# Binding a flat-lying tail and an aromatic patch on a bacterial cytochrome c

This site on a bacterial cytochrome c of the mono- and diheme family poses a mixed chemical problem. Aromatic rings and a methionine offer nonpolar surface, while a neighbouring strand presents backbone groups that need hydrogen-bond partners and then runs into a proline-rich tail. A 72-residue minibinder has to match both kinds of surface with one fold. All structures and binding effects here are predicted by computation, and none is measured in a laboratory.

Target sequence: MKTLKRACTAAGLFTLAAGLALPLAGRAQERDPDDLIQRGRYLAQVASCNDCHTPGYFMSGGQVPETLWLTGDNFGWRGPWGTTYGSNLRLYLQNLSEEEWIRDARTLRRRPPMPWFNLNIMEEDDLRALYHYIRSLGEPGEPAPAYVPPDQEPATAYARFPSPPPGE

Starting binder: QDLEELLENGYVELYDPEKDLIVRLPLEPDRVSKEILERAYEFFSKFIDSDDDDLDEYIFDFLYRVRALYFA

Predicted starting complex, target first:
């Protein structure tokens, strides 16, 4: 009994060893893929990825089922830059590793209205969260339409951004 | 100055080539007439399966979002 109690006390050393492992194990568990996916879902909404990259999201005030999120949109954004479309992010990320995505996010440039400058400053953990979330979504579907230069009329519906009234 | 004039007198143009439908939504919400809303219903019904009474909310939400996007 006393040897068993001392073995329980040595198993208390087991708890001390578990205590040393707990900080490492706890730290390793902080980046659970499920936590990244939930964070990425939140970021896709508040960083406005859905606004232009999800079909009908902008026009519906966000009333689009998640099964369609980030599949690209054939609704054009027209201005002096021509007509741009929110690309299919599911397709885009399928071709990238996580590290390639982070590098691209830090350095990419896009035509209006894509706010590339905000993406360039996003924290790395948030970029990882977006990557894992978007990769967790279902079938990507088709690419969005290609960029249309300003001297051409797009074949799709669009919103034309206002130009300054004077000058003509 | 040009920005204030654009906000007061400018518009966003919505185009649907299939119906040859053009809708000009004034950037100033007070200038969005009933006639403009009714034309916008035809455009927005492509994207939203809702009653016309609900469509006003979506049209103004769109307008405010476009203003925010343009100002940014």
């Amino acid at each position: 009994m006393k040897t068993l109690k001392r073995a329980c006390t040595a198993a208390g050393l087991f708890t001390l060893a578990a205590g040393l492992a707990l900080p490492l194990a706890g730290r390793a568990q902080e980046r659970d893929p499920d936590d990244l996916i939930q964070r990425g879902r939140y970021l896709a909404q508040v960083a406005s990825c859905n606004d232009c990259h999800t079909p009908g999201y902008f026009m519906s005030g966000g009333q689009v089922p998640e099964t369609l999120w980030l599949t690209g949109d054939n609704f054009g954004w027209r201005g002096p830059w021509g007509t741009t479309y929110g690309s299919n992010l599911r397709l885009y990320l399928q071709n990238l590793s996580e590290e390639e995505w982070i590098r691209d996010a830090r350095t990419l440039r896009r035509r209006p209205p894509m706010p590339w400058f905000n993406l360039n400053i996003m924290e790395e953990d948030d970029l990882r969260a977006l990557y894992h979330y978007i990769r967790s979504l279902g079938e990507p579907g088709e690419p969005a339409p290609a960029y249309v230069p300003p001297d051409q009329e797009p074949a799709t519906a669009y919103a034309r951004f206002p130009s300054p009234p004077p000058g003509e | 100055q040009d920005l204030e004039e654009l906000l007061e007198n400018g518009y966003v143009e919505l185009y649907d080539p299939e119906k040859d439908l053009i809708v000009r939504l004034p950037l100033e919400p007070d200038r969005v007439s009933k006639e403009i809303l009714e034309r916008a219903y035809e455009f927005f019904s492509k994207f939203i399966d809702s009653d016309d009474d609900d469509l006003d909310e979506y049209i103004f939400d769109f307008l405010y979002r476009v203003r925010a996007l343009y100002f940014a």

At the start, the binder's first strand pairs with the target's Tyr158 and Arg160. Its second helix lies against the target's Met59 and Phe75, and its third reaches the target's Phe58, Trp77 and Phe161. Each round mutates the running best, initially this design, and is compared with it.

## Around the target's Phe58 and Met59

Round 1 puts valine in place of the binder's Ile48, and the mutation is predicted to be advantageous. Ile48, in a loop, rests on the target's Met59 and Ser60, whereas valine keeps only Ser60. A smaller branched side chain may sit more easily here, though the lost contact does not itself explain a gain. Val48 is carried forward.

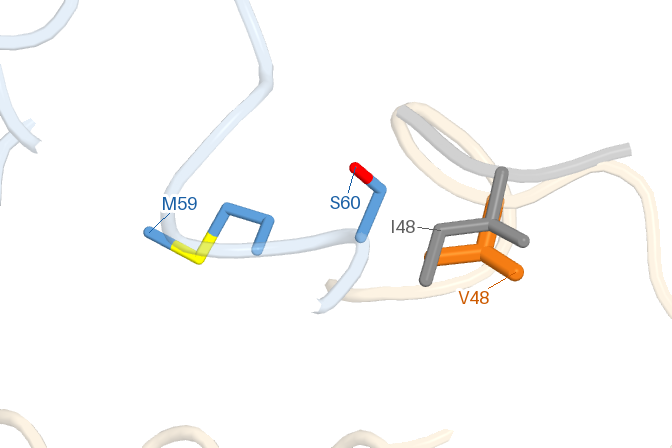
Valine in place of Ile48 beside the target's Met59 and Ser60, with the old side chain gray, the new one orange and target residues blue. Here and below, any dashes link polar atoms that lie close in one sampled model; the text counts only contacts that most of the models share.

With tyrosine in place of Phe62, round 2 is predicted to bind far more weakly. On the binder's third helix, Phe62 lies against the target's Phe58 and Met59; the variant cannot be placed reliably on the target. Tyrosine adds only a hydroxyl, which probably finds these nonpolar surroundings a poor substitute for water. The running best keeps phenylalanine.

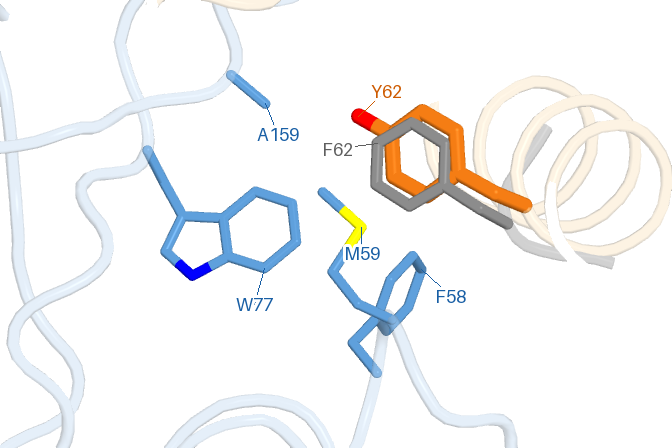
Tyrosine in place of Phe62, with the target's Phe58, Met59, Trp77 and Ala159.

Round 3 combines tryptophan in place of Leu6 with glutamate in place of Phe44, and is predicted to be severely damaging. The binder's Leu6, on the first helix, touches the target's Pro162, and its Phe44, on the second, covers the target's Met59. No dependable binding arrangement emerges for the variant. Either extra bulk by the proline or a charge against the methionine could be responsible, and both mutations are dropped.

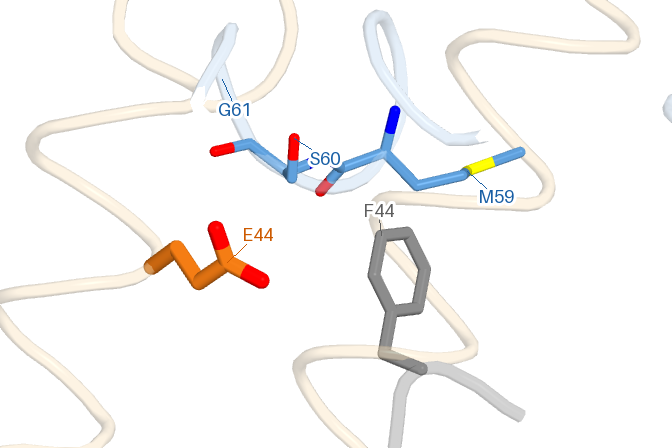
Glutamate in place of Phe44, overlaid on the earlier design's pose near the target's Met59, Ser60 and Gly61.

Leucine in place of Tyr15 and valine in place of Phe62 make up round 4, whose predicted binding is much weaker. The binder's Tyr15 both pairs its backbone with the target's Tyr158 and rests against that residue, while Phe62 covers the target's Phe58 and Met59. Removing both rings plausibly strips nonpolar contact from separate parts of the site. The variant's position is uncertain, and it is set aside.

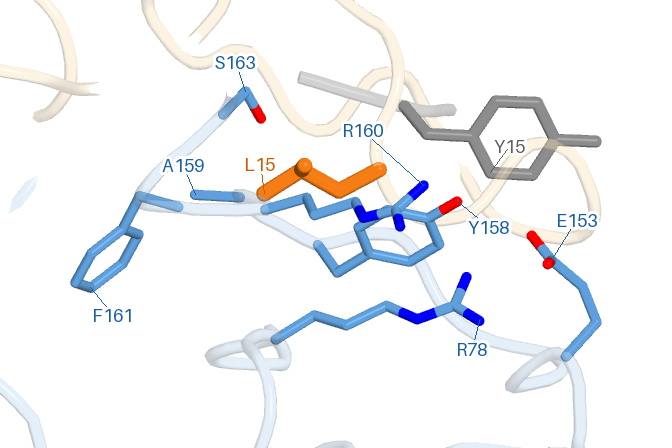
Leucine in place of Tyr15, overlaid on the earlier design's pose near target residues including Tyr158, Ala159 and Arg160.

## The proline-rich tail and the third helix

Round 5 brings valine in place of Tyr11, leucine in place of Tyr58 and methionine in place of Leu69. Together they are predicted to be highly damaging. The binder's Tyr11, on the first strand, makes a backbone hydrogen bond to the target's Ser163 and lies over Pro165 and Pro166. On the binder's third helix, Tyr58 meets the target's Ser60 and Gln63, and Leu69 meets its Phe58, Trp77 and Pro113. Without a trustworthy model of the variant complex, the loss cannot be assigned, and none of the mutations is kept.

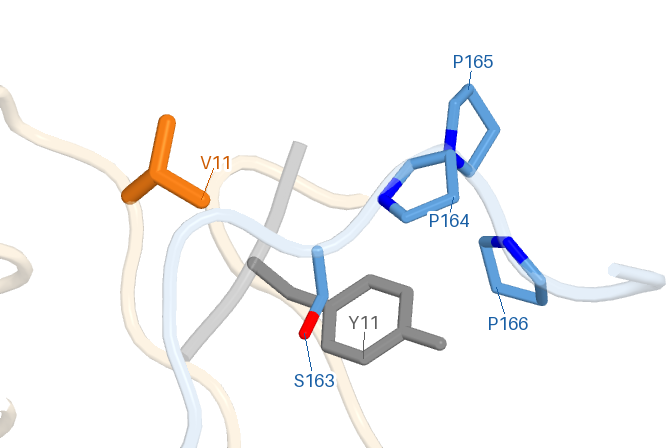
Valine in place of Tyr11, overlaid on the earlier design's pose beside the target's Ser163, Pro164, Pro165 and Pro166.

In round 6, valine in place of Asn9, serine in place of Tyr11 and glutamine in place of Val66 give a binder predicted to bind more weakly. Val9 firms up a glancing contact with the target's Pro165. Ser11 preserves the backbone bond to the target's Ser163 but gives up the prolines, and Gln66 only grazes the target's Phe58 and Trp77, where valine sits firmly on Phe58. Aromatic rings stack well on proline, so losing Tyr11 may matter, as may a polar amide among the target's rings. The running best is unchanged.

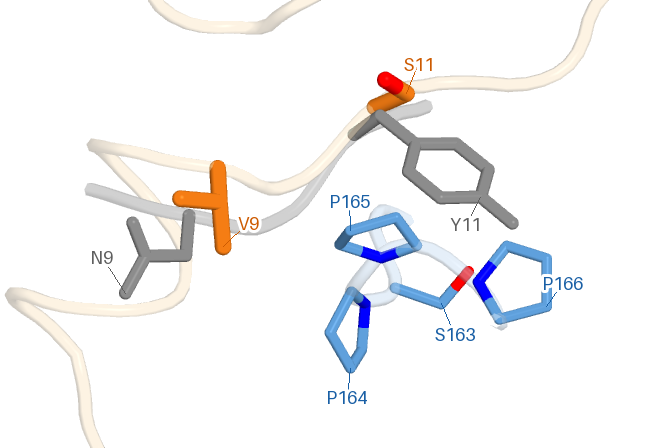
Serine in place of Tyr11 and valine in place of Asn9, along the target's Ser163 to Pro166.

Phenylalanine in place of Tyr70 is the sole mutation of round 7, and it is predicted to weaken binding sharply. Tyr70, late in the binder's third helix, contacts the target's Trp81, Phe161 and Pro162. The variant has no well-defined bound position. Only a hydroxyl is removed, and it has no identified hydrogen bond to the target, so the contacts leave this result unexplained. Tyrosine stays.

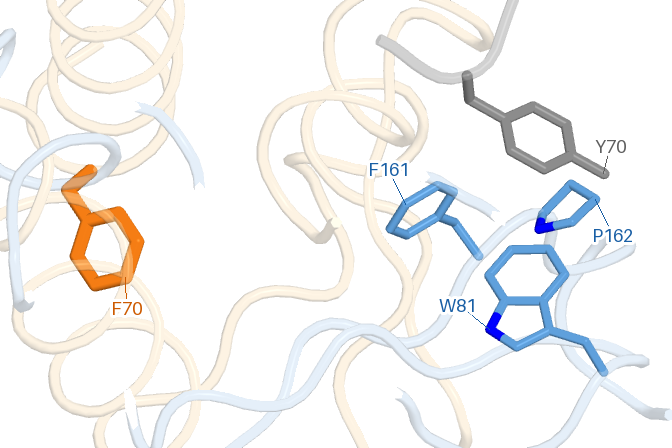
Phenylalanine in place of Tyr70, overlaid on the earlier design's pose with the target's Trp81, Phe161 and Pro162.

Round 8, with asparagine in place of Phe43 and alanine in place of Leu69, is predicted to be very damaging. The binder's Phe43, on the second helix, leans on the target's Phe75, and Leu69 fills space among the target's Phe58, Trp77 and Pro113. A small amide and a methyl group probably cannot cover these surfaces, although the variant is not placed reliably enough to check. Neither is retained.

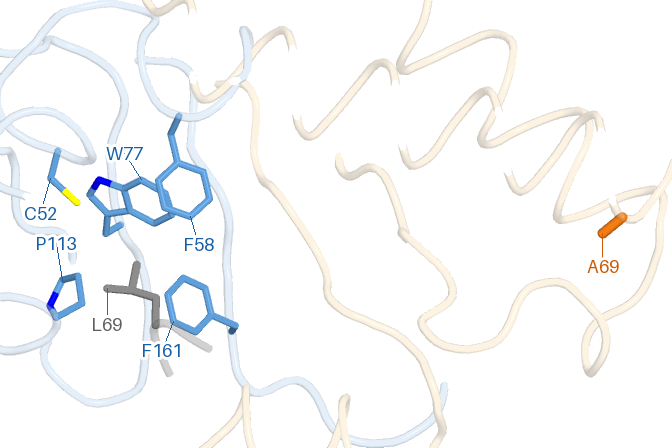
Alanine in place of Leu69, overlaid on the earlier design's pose among the target's Cys52, Phe58, Trp77, Pro113 and Phe161.

## Aromatic side chains on the second and third helices

Round 9 introduces tyrosine in place of Phe47 and glutamate in place of Ser50, and the pair is predicted to bind more tightly. On the binder's second helix, Phe47 touches the target's Met59 and Phe75; tyrosine keeps just Met59. Loop position 50 has no lasting target contact either way. The hydroxyl may suit a partly exposed ring, but the contacts do not show which mutation helps. Both enter the running best.

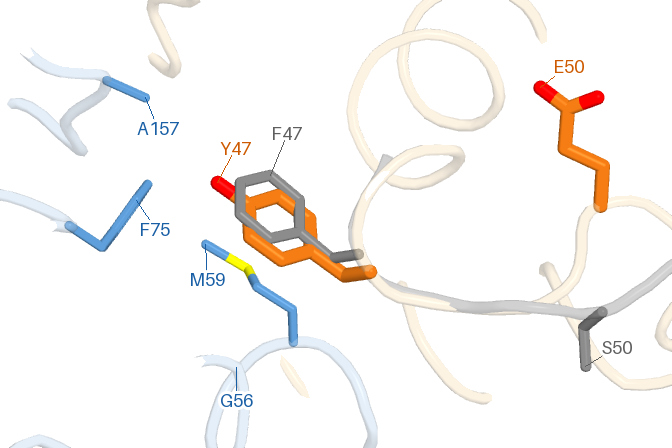
Tyrosine in place of Phe47 and glutamate in place of Ser50, with the target's Gly56, Met59, Phe75 and Ala157.

Tyrosine in place of Phe62 and phenylalanine in place of Tyr70 come together in round 10 and are predicted to be damaging. Tyr62 still meets the target's Phe58 and Met59. Phe70 keeps the target's Phe161 but trades Pro162 for Trp77, Trp81 and Pro113. The binder's Phe71 takes over Pro162, and its Leu69 loses Phe161. This rearrangement may contribute, as may the hydroxyl at position 62, and the pair is discarded.

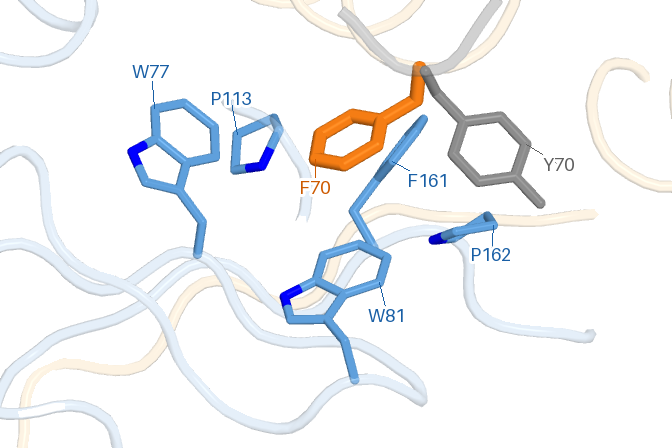
Phenylalanine in place of Tyr70, with the target's Trp77, Trp81, Pro113, Phe161 and Pro162.

For round 11 the mutations are serine in place of Asp2, valine in place of Leu3 and leucine in place of Tyr58, a set predicted to be advantageous. Positions 2 and 3 make no sustained contact with the target, before or after. Tyr58 rests on the target's Ser60, while leucine just brushes Met59, Ser60, Gly61 and Gln63. Elsewhere, the binder's Val12 gains the target's Ala159 and Phe161, as its Leu27 loses Pro162 and its Leu69 loses Phe161. The binder may be settling differently, but no single mutation can be credited. All three are carried forward, which suggests that Leu58 was not the main trouble in round 5.

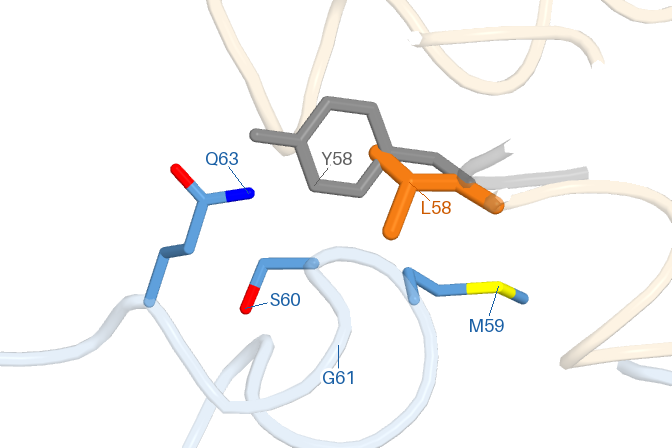
Leucine in place of Tyr58, beside the target's Met59, Ser60, Gly61 and Gln63.

## The paired strand and the salt bridges

Round 12 has lysine in place of Gln1, histidine in place of Glu13 and glycine in place of Tyr15. Much weaker binding is predicted. The binder's Gln1 only skims the target's Pro165, but Glu13 holds the target's Arg160 through both backbone pairing and a salt bridge, and Tyr15 pairs with its Tyr158. Histidine lacks the negative charge, and glycine removes a ring while making the strand more flexible. These are plausible costs, though the variant's placement is unresolved, and it goes no further.

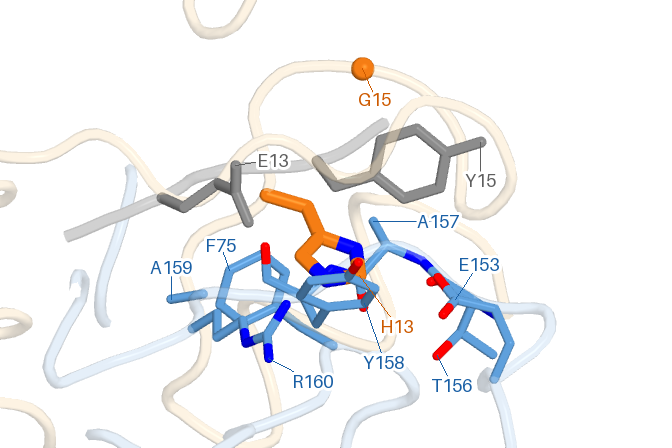
Histidine in place of Glu13 and glycine in place of Tyr15, overlaid on the earlier design's pose near target residues including Tyr158 and Arg160.

Glycine in place of Glu13, valine in place of Phe43 and histidine in place of Arg65 are predicted to be damaging in round 13. Gly13 retains backbone pairing with the target's Arg160 but loses the salt bridge. Val43 scarcely reaches the target's Met59 and leaves Phe75. His65, on the third helix, stays against the target's Phe58 but gives up arginine's hydrogen bond to that backbone and its salt bridge to Asp51. The binder's Leu6 and Val12 shift toward the target's tail, and its Leu69 loses Trp77. Any of these losses could contribute, and the running best stands.

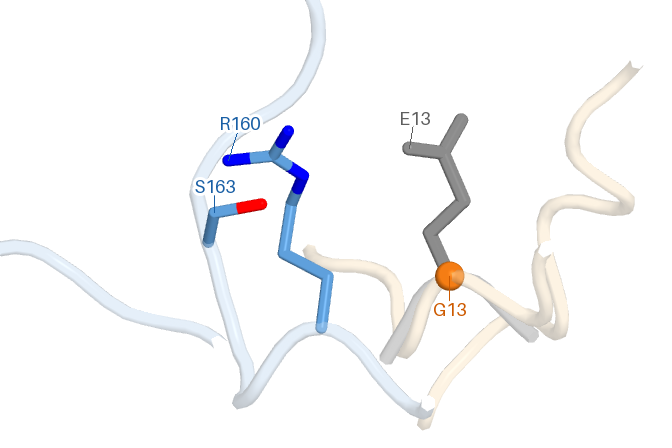
Glycine in place of Glu13, with the target's Arg160 and Ser163.

## The third helix and the target's aromatic cluster

Round 14 pairs aspartate in place of Arg24 with phenylalanine in place of Tyr70, and tighter binding is predicted. Asp24, on the binder's second strand, reaches the target's Pro166, whereas arginine has no stable contact. Phe70 meets the target's Phe161 and Pro162 just as tyrosine does. The binder's Tyr47 also gains the target's Gly56, and its Leu58 settles on Ser60. Given rounds 7 and 10, the effect of Phe70 apparently depends on the surrounding sequence, and it cannot be separated from that of Asp24. Both join the running best.

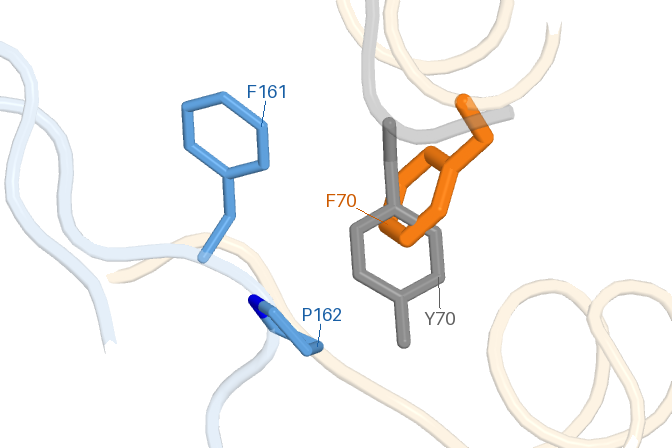
Phenylalanine in place of Tyr70, beside the target's Phe161 and Pro162.

Valine in place of Glu50 and lysine in place of Arg65 are predicted to be tolerated in round 15, with binding about unchanged. Val50 makes only a passing contact with the target's Gln63. Lys65 reproduces arginine's contact with the target's Phe58 and its hydrogen bond to that backbone, so a long chain ending in a donor seems sufficient. With no clear gain, neither is adopted.

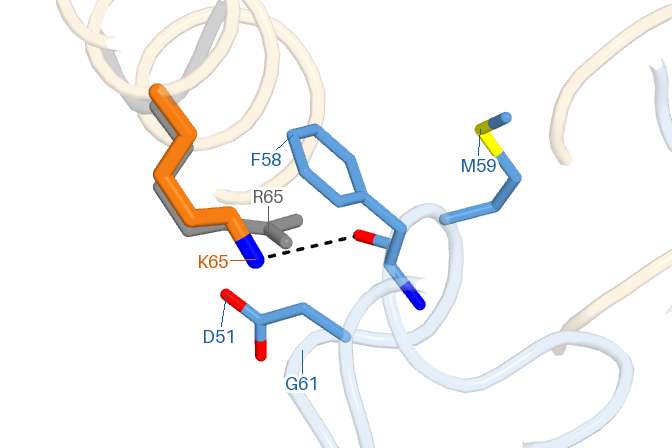
Lysine in place of Arg65, with the target's Asp51, Phe58, Met59 and Gly61.

Round 16 uses tyrosine in place of Phe62 and methionine in place of Leu69, a combination predicted to bind far more weakly. Tyr62 remains on the target's Phe58 and Met59. Met69 keeps the target's Trp77 and Pro113 but exchanges Phe161 for Phe58. The binder's Val12 also loses the target's Ala159, and its Leu58 loses Ser60. Round 2 makes the added hydroxyl a likely cause, and the variant is dropped.

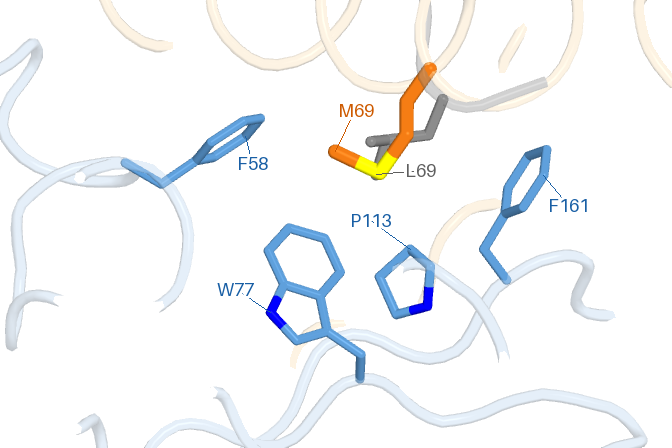
Methionine in place of Leu69, among the target's Phe58, Trp77, Pro113 and Phe161.

In round 17, isoleucine in place of Leu6 and methionine in place of Leu69 are predicted to be tolerated, binding about as well as the running best. Ile6 only brushes the target's Phe161 and Pro162, where leucine rests on Pro162. Met69 makes the same exchange as in round 16, which points further to Tyr62 as the liability there. A flexible nonpolar chain seems able to stand in for leucine, but the running best stays as it is.

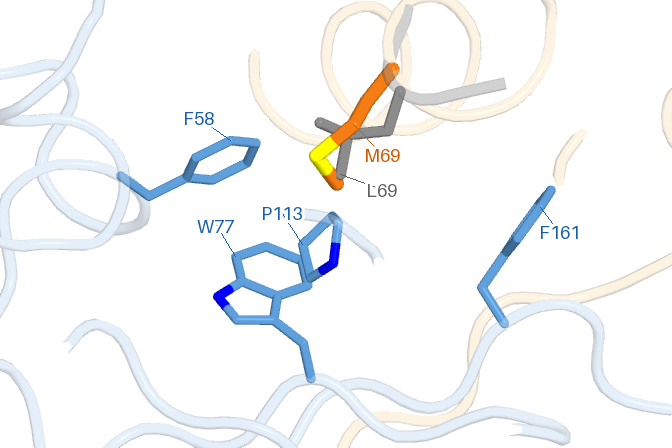
Methionine in place of Leu69, with the target's Phe58, Trp77, Pro113 and Phe161.

Phenylalanine in place of Leu14 and tryptophan in place of Val66 form round 18, which is predicted to be strongly damaging. Phe14, on the binder's first strand, keeps the target's Ala159 and adds Met59 and Phe75. Trp66 keeps the target's Phe161 and reaches Trp77 and Ala159, but leaves Phe58, while the binder's Leu69 loses Pro113. Despite the new contacts, the larger rings probably crowd a region that smaller side chains already fill. Neither is kept.

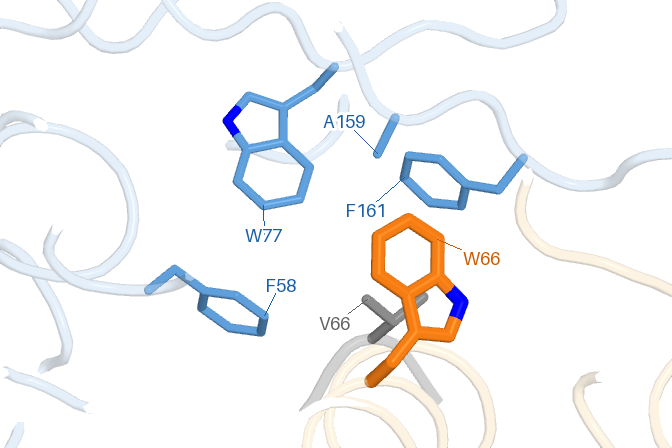
Tryptophan in place of Val66, with the target's Phe58, Trp77, Ala159 and Phe161.

## The assembled interface

The best design overall comes from round 14. It differs from the start by Ser2, Val3, Asp24, Tyr47, Val48, Glu50, Leu58 and Phe70, and is predicted to bind far more tightly, with a confidently modelled interface.

Final binder: QSVEELLENGYVELYDPEKDLIVDLPLEPDRVSKEILERAYEFFSKYVDEDDDDLDELIFDFLYRVRALFFA

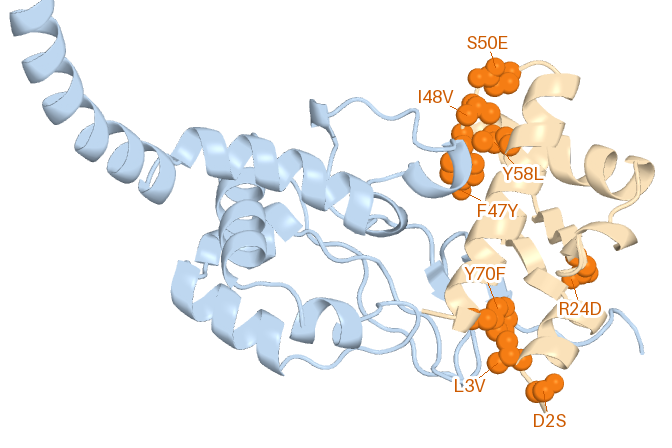
The whole final complex, with the target pale blue, the binder pale orange and side chains that differ from the start as orange spheres.

## What this target wants from a binder

The predictions favor a binder strand paired with the target's Tyr158, Arg160 and Ser163. On that strand they favor Tyr11 over the target's prolines, an acidic Glu13 opposite its Arg160 and Tyr15 against its Tyr158, with the modestly sized Val12 and Leu14 by its Ala159. Positions 11, 13 and 15 are only ever mutated in combinations, so their individual importance is inferred.

On the helices, the predictions favor Phe62 against the target's Phe58 and Met59, supported by the binder's aromatic Phe43, Phe44 and Tyr47. Binder position 66 suits a compact nonpolar residue, 69 leucine or methionine, and 65 arginine or lysine to reach the backbone of the target's Phe58. Position 70 carries a ring against the target's Phe161 and Pro162, with the choice between tyrosine and phenylalanine depending on context. Beside the target's Ser60, the smaller Val48 is favored and Leu58 is acceptable.

Above all, the predictions argue against a hydroxyl on the ring at binder position 62. They also disfavor combinations that strip side chains from the paired strand, put small or polar residues on the nonpolar patch, or force large rings into positions 14 and 66 together.